Q: The target is the Smr domain of endonuclease MutS2 from Finegoldia magna: IDLRGKNIEEAIYELDKYIDDCVIVGLKKVNIIHGKGTGMLRKGIREYLRSDKRVKKIEDAGYNEGGLGATFIYLK

The starting design is a 72-residue minibinder: MTVEERVRVGRKIRVPALRGKPGFSEELAHRVFDEAVAKAREKGLIKTRDDVEIQIAIIVNHIRKAVRRAAQ

In silico complex, binder last:
Amino acid sequence: IDLRGKNIEEAIYELDKYIDDCVIVGLKKVNIIHGKGTGMLRKGIREYLRSDKRVKKIEDAGYNEGGLGATFIYLK
Amino acid sequence: MTVEERVRVGRKIRVPALRGKPGFSEELAHRVFDEAVAKAREKGLIKTRDDVEIQIAIIVNHIRKAVRRAAQ
């Protein structure tokens, strides 16, 4: 899912709905593109994910997978 | 504004903005807000102005979900 250019509240709203859909269809690994920017969107998204019960693990993206502009998560 | 004033303003402004949605109650929304703030403080997540912005955005989402569940 690509959340670049969104404010933190919009991004969390869309991400929440997207994760619900992923759980329903059984996707276990999800790529989240938030960008680097000032780091605020990245920080907000990762903080939200740390508090989310649907999320098993949060993983940094490799340099050829988006680096600091992306995050991978594993769903329960 | 101080970090504490920002939290208080967020509670005062953002919680009533959800009024009118099915399942909304002032009591439910304030309870979810206050519990989430308490947890965030306990974890050391409310230290700066930017921290408050992030936590308010997360809490608004928690309230939306709680209101939706109450409407079912």

How does it sit on the target?

A: All structures and binding effects here come from computation, not measurement. The binder's third helix lies against a helical face of the target. Binder D50 and E53 rest on target M40, and I54 fits against target M40, K43, G44 and E47. Further along, A57 meets target I8 and E9, I58 meets target E47 and Y48, and N61 covers target I12. Salt bridges link binder R14 and R64 to target E9, D51 to target K43, and K65 to target D16.

Q: Round 1 makes the binder substitutions L45→K, K47→R, H62→L and R64→H. What happens?

A: In the loop, L45 lies against target E47, while K47 has no lasting contact. H62 grazes target S51, and R64 touches target Y13 besides pairing with E9. Predicted affinity rises, and all four substitutions carry forward. K45 adds a salt bridge to target E47, while H64 keeps Y13 but gives up E9. Elsewhere, binder Q55 gains a hydrogen bond to target E47, and V60 settles against target E9. Placing a positive charge beside E47 plausibly helps, though no substitution is tested alone.

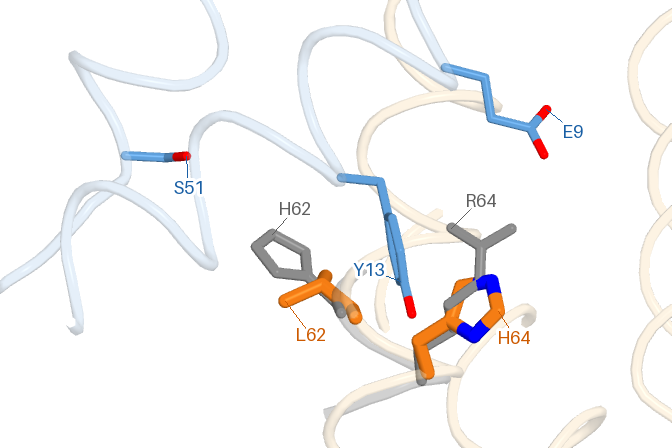
R64→H and H62→L with target E9, Y13 and S51, showing old side chains in gray, new ones in orange and target residues in blue. These views use one predicted model apiece and draw its polar contacts as dashes; the description keeps to bonds found in a majority of the models.

Q: What about D51→L, E53→Q, A57→Y and R68→V in round 2?

A: D51 now only brushes target K43, E53 contacts target I8 and M40, A57 faces target I8 and E9, and R68 pairs with target D16. The variant is predicted to bind far worse, with no reliable placement on the target. Crowding by tyrosine and a lost salt bridge are both possible causes.

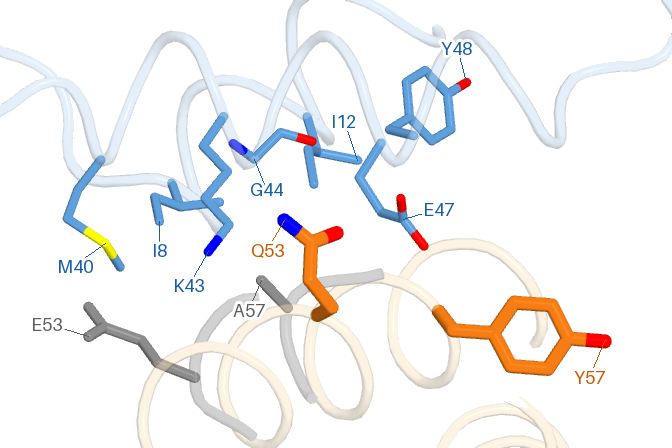
E53→Q and A57→Y laid onto the earlier pose, near target I8, I12 and M40.

Q: Round 3 combines R14→N, A57→L, N61→I and R68→V. How does it fare?

A: R14 and R68 form salt bridges with target E9 and D16 respectively. A57 adjoins target I8 and E9, and N61 touches target I12 and D16. Predicted affinity falls sharply, and the binding arrangement becomes uncertain. Removing two arginines from acidic partners may cost more than the added hydrophobic surface returns.

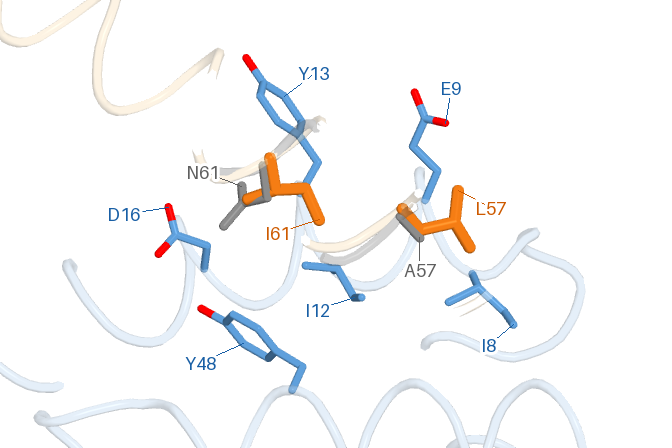
N61→I and A57→L laid onto the earlier pose, near target I8, E9, I12 and D16.

Q: And round 4, with K45→Y, E53→I, N61→Y and K65→D?

A: K45 pairs with target E47, E53 lies on target I8 and M40, and N61 on target I12 and D16. K65 bridges to target D16, though close to the positive target R54. The predicted effect is strongly negative, leaving no trustworthy pose. Both lysines are gone, and aspartate might repel D16, but the contributions cannot be separated.

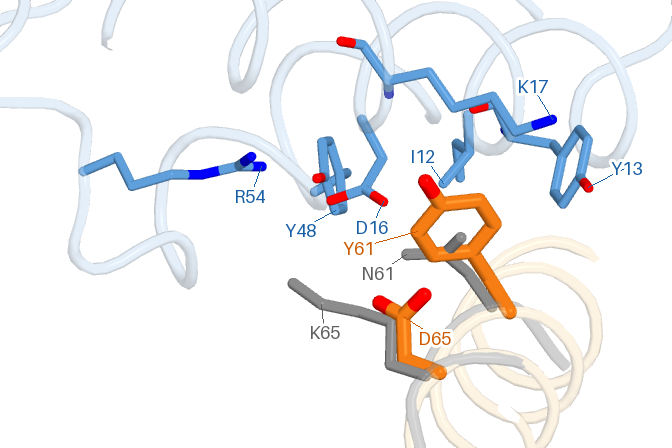
N61→Y and K65→D laid onto the earlier pose, near target I12, D16 and R54.

Q: What do I54→T and K65→H do in round 5?

A: I54 nestles among target M40, K43, G44 and E47, while K65 pairs with target D16. This design underperforms badly in silico and cannot be placed with confidence. Threonine offers less hydrophobic surface and histidine is mostly uncharged, so either could be responsible.

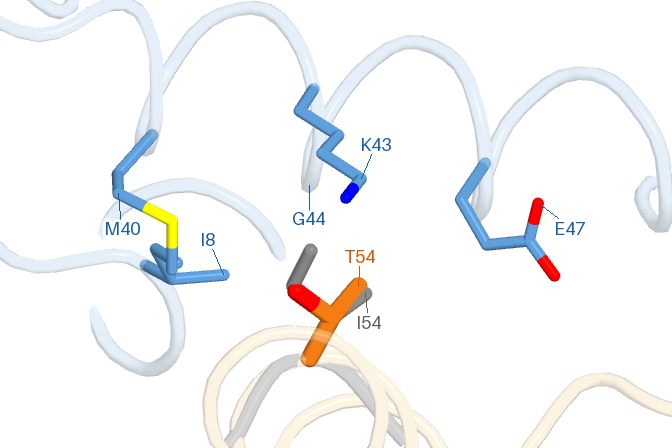
I54→T laid onto the earlier pose, near target M40, K43, G44 and E47.

Q: Round 6 is A57→Y alone. What follows?

A: The alanine's methyl group sits against target I8 and E9. Predicted affinity falls steeply, and no dependable complex emerges. The helices probably approach too closely here to admit an aromatic ring. This substitution would be enough to explain round 2, although its companions there may also hurt.

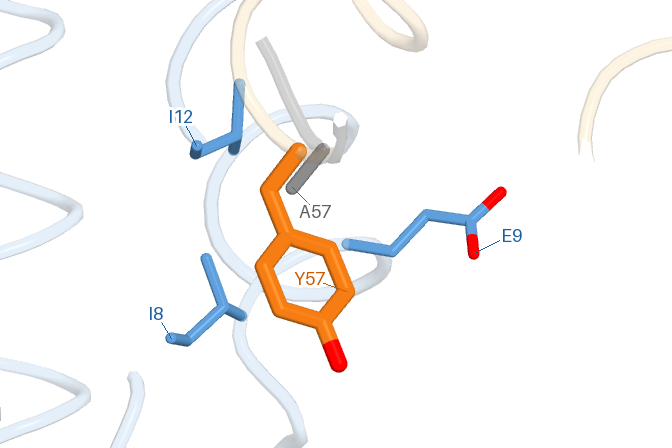
A57→Y with target I8, E9 and I12.

Q: How about R14→K, A57→S, I58→S and N61→L in round 7?

A: R14 pairs with target E9. A57 touches target I8 and E9, I58 target E47 and Y48, and N61 target I12 and D16. The combination is predicted to bind much worse, with its position unresolved. Serine at 58 may give up useful hydrophobic packing, among several possible explanations.

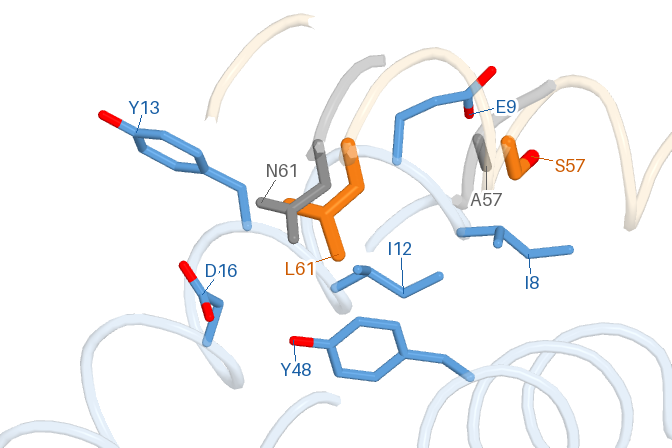
N61→L and A57→S with target I8, E9, I12 and D16.

Q: Round 8 makes D50→L. What is the result?

A: D50 rests on target M40, and the predicted effect of replacing it is negative. Leucine reaches both target M40 and K43, but binder I54 loses its contact with M40. A hydrophobic residue looks like a natural partner for methionine, yet here it may disturb a neighbor's packing.

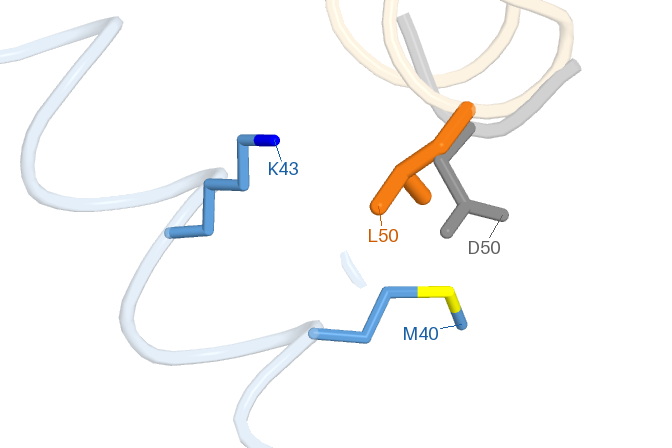
D50→L with target M40 and K43.

Q: And I46→L in round 9?

A: I46 is a loop residue without a persistent target contact. Predicted affinity is essentially unchanged, so the substitution is not kept. Leucine also stays clear of the target, as might be expected of a conservative swap outside the interface.

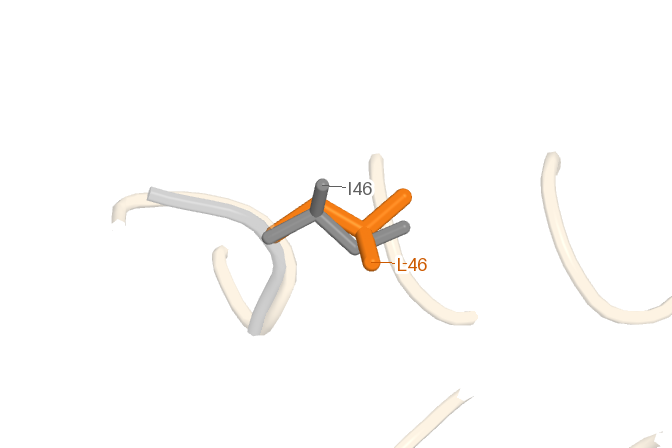
I46→L, with no target residue close enough to draw.

Q: Round 10 pairs I54→L with R68→K. How does that compare?

A: I54 contacts target M40, K43, G44 and E47, and R68 bridges to target D16. The pair is predicted to bind far worse than the best design so far, and yields no credible pose. Hydrophobicity and charge are preserved, which suggests that isoleucine's branching, arginine's reach or both matter.

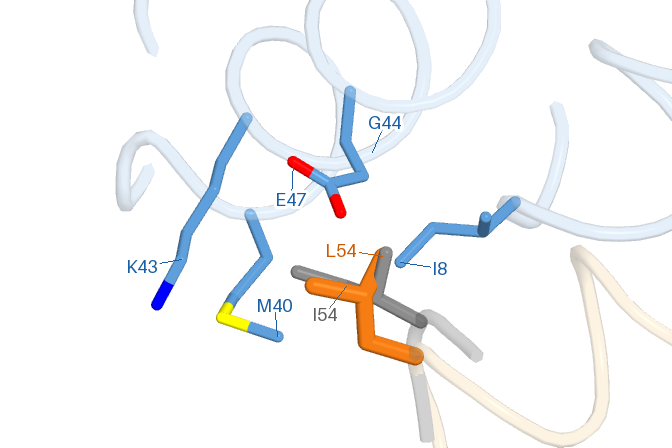
I54→L with target M40, K43, G44 and E47.

Q: What comes of K45→H, D51→V, E53→M and I58→S in round 11?

A: K45 pairs with target E47, D51 skims target K43, E53 meets target I8 and M40, and I58 leans on target E47 and Y48. The predicted effect is heavily negative, with the docking left uncertain. Weakened contacts around E47 could explain it. Both variants carrying I58→S fare poorly, but neither isolates it.

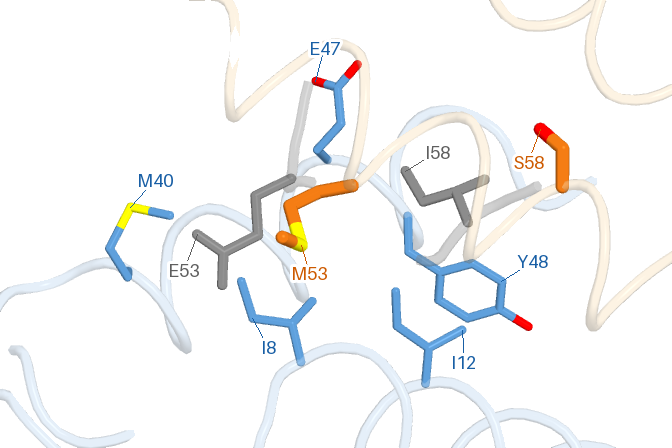
E53→M and I58→S laid onto the earlier pose, near target I8, M40, E47 and Y48.

Q: Round 12 brings I13→S and S25→T. What happens?

A: Neither I13, in the first helix, nor S25, in a loop, steadily touches the target. The variant outperforms the best design so far in silico and takes its place. The new residues make no lasting contact either, so the contacts do not explain the gain.

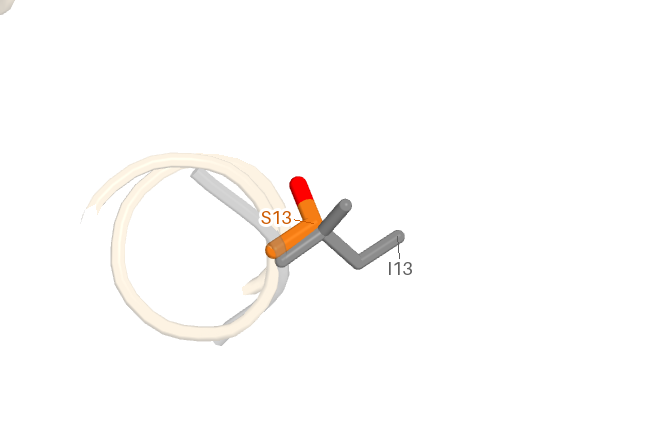
I13→S, with no target residue close enough to draw.

Q: Round 13 applies D50→L to this updated design. How does it go?

A: D50 still lies against target M40. Predicted affinity falls, this time by a wide margin. Leucine again touches target M40 and K43, while binder I54 loses M40 and binder E53 also loses target I8. The repeat supports the idea that leucine unsettles nearby packing.

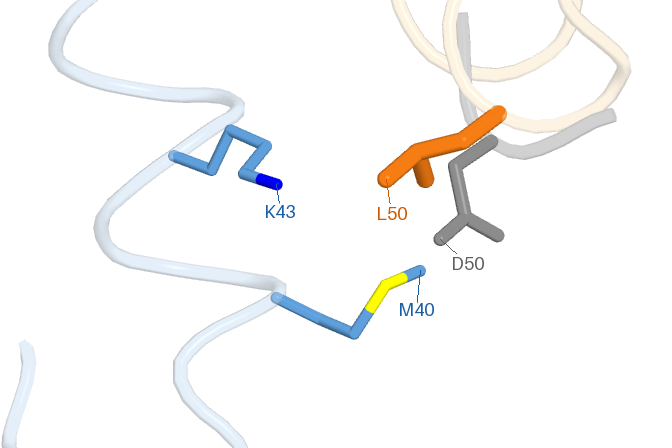
D50→L beside target M40 and K43.

Q: What does V67→M do in round 14?

A: V67 is on the third helix but has no regular partner on the target. The design is predicted to bind better, and the substitution carries forward. Methionine has no steady target contact either, so any benefit is presumably indirect.

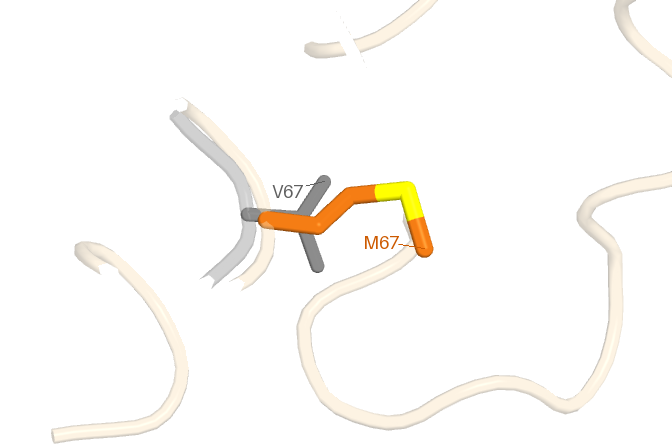
V67→M, with no target residue close enough to draw.

Q: And A57→N in round 15?

A: A57 remains against target I8 and E9. The substitution has a large negative predicted effect. Asparagine keeps both contacts, but binder E53 loses target I8 and binder V60 loses target E9. Even a modestly larger side chain may wedge the helices apart, in keeping with the tyrosine result.

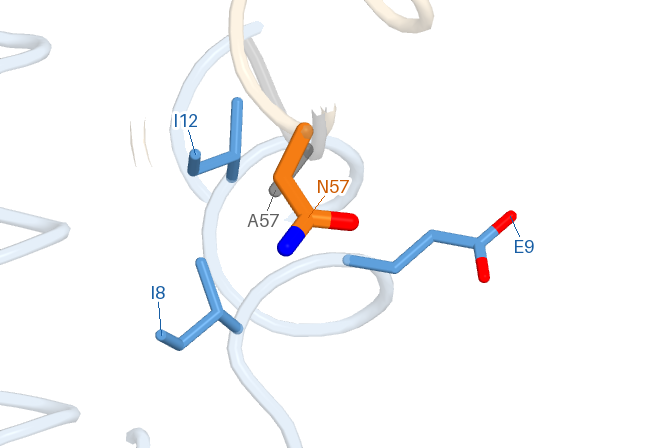
A57→N with target I8, E9 and I12.

Q: Round 16 makes H64→W and R68→Y. What is the outcome?

A: H64 rests on target Y13, and R68 forms a salt bridge with target D16. This variant underperforms in silico. Neither new ring holds a contact with the target, so losing one or both original interactions is the likely cause.

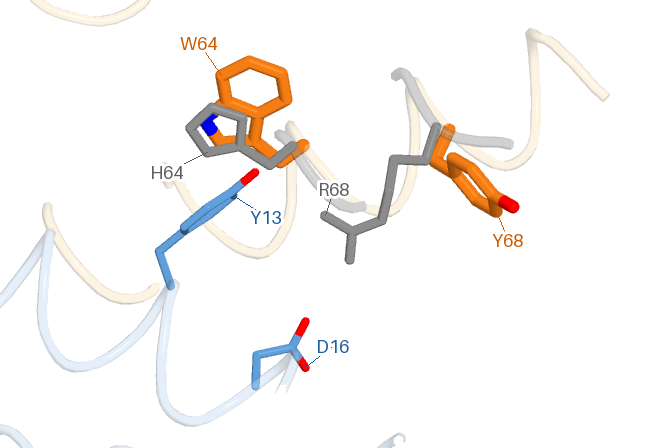
R68→Y and H64→W with target Y13 and D16.

Q: Which design is best overall?

A: The one from round 14: MTVEERVRVGRKSRVPALRGKPGFTEELAHRVFDEAVAKAREKGKIRTRDDVEIQIAIIVNLIHKAMRRAAQ

It carries L45→K, K47→R, H62→L, R64→H, I13→S, S25→T and V67→M. It is predicted to bind far better than the starting design, with a confidently modelled interface.

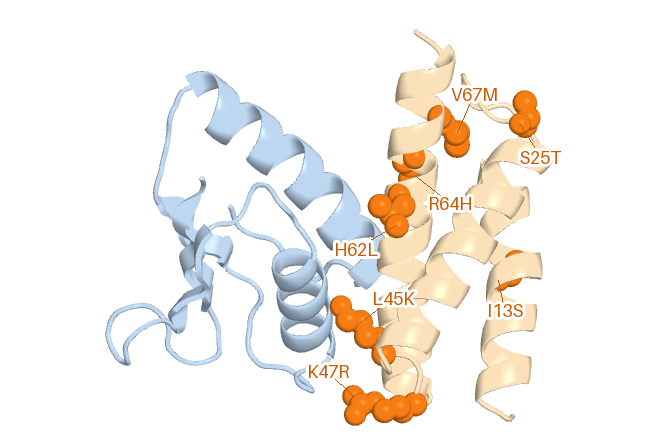
The final complex, with the target in pale blue, the binder in pale orange and side chains that differ from the start as orange spheres.

Q: What does this target want from a binder?

A: The predictions favor a closely fitted helix. At its center are a small A57 against target I8 and E9, a branched hydrophobic I54 among target M40, K43, G44 and E47, and I58 against target E47 and Y48. The evidence is most direct for alanine, since the isoleucines change only alongside other residues. Polar side chains also supply packing, with D50 and E53 on target M40, N61 on target I12 and D16, and H64 on target Y13, while the nonpolar V60 meets target E9.

Around that center, the predictions favor positive or hydrogen-bonding partners for the target's acids: binder R14 for target E9, K45 and Q55 for target E47, and K65 and R68 for target D16. They disfavor larger side chains at binder position 57, leucine at 50, paired bulky aromatics at 64 and 68, and combinations that reshape the central isoleucines or strip away the salt bridges of the final interface.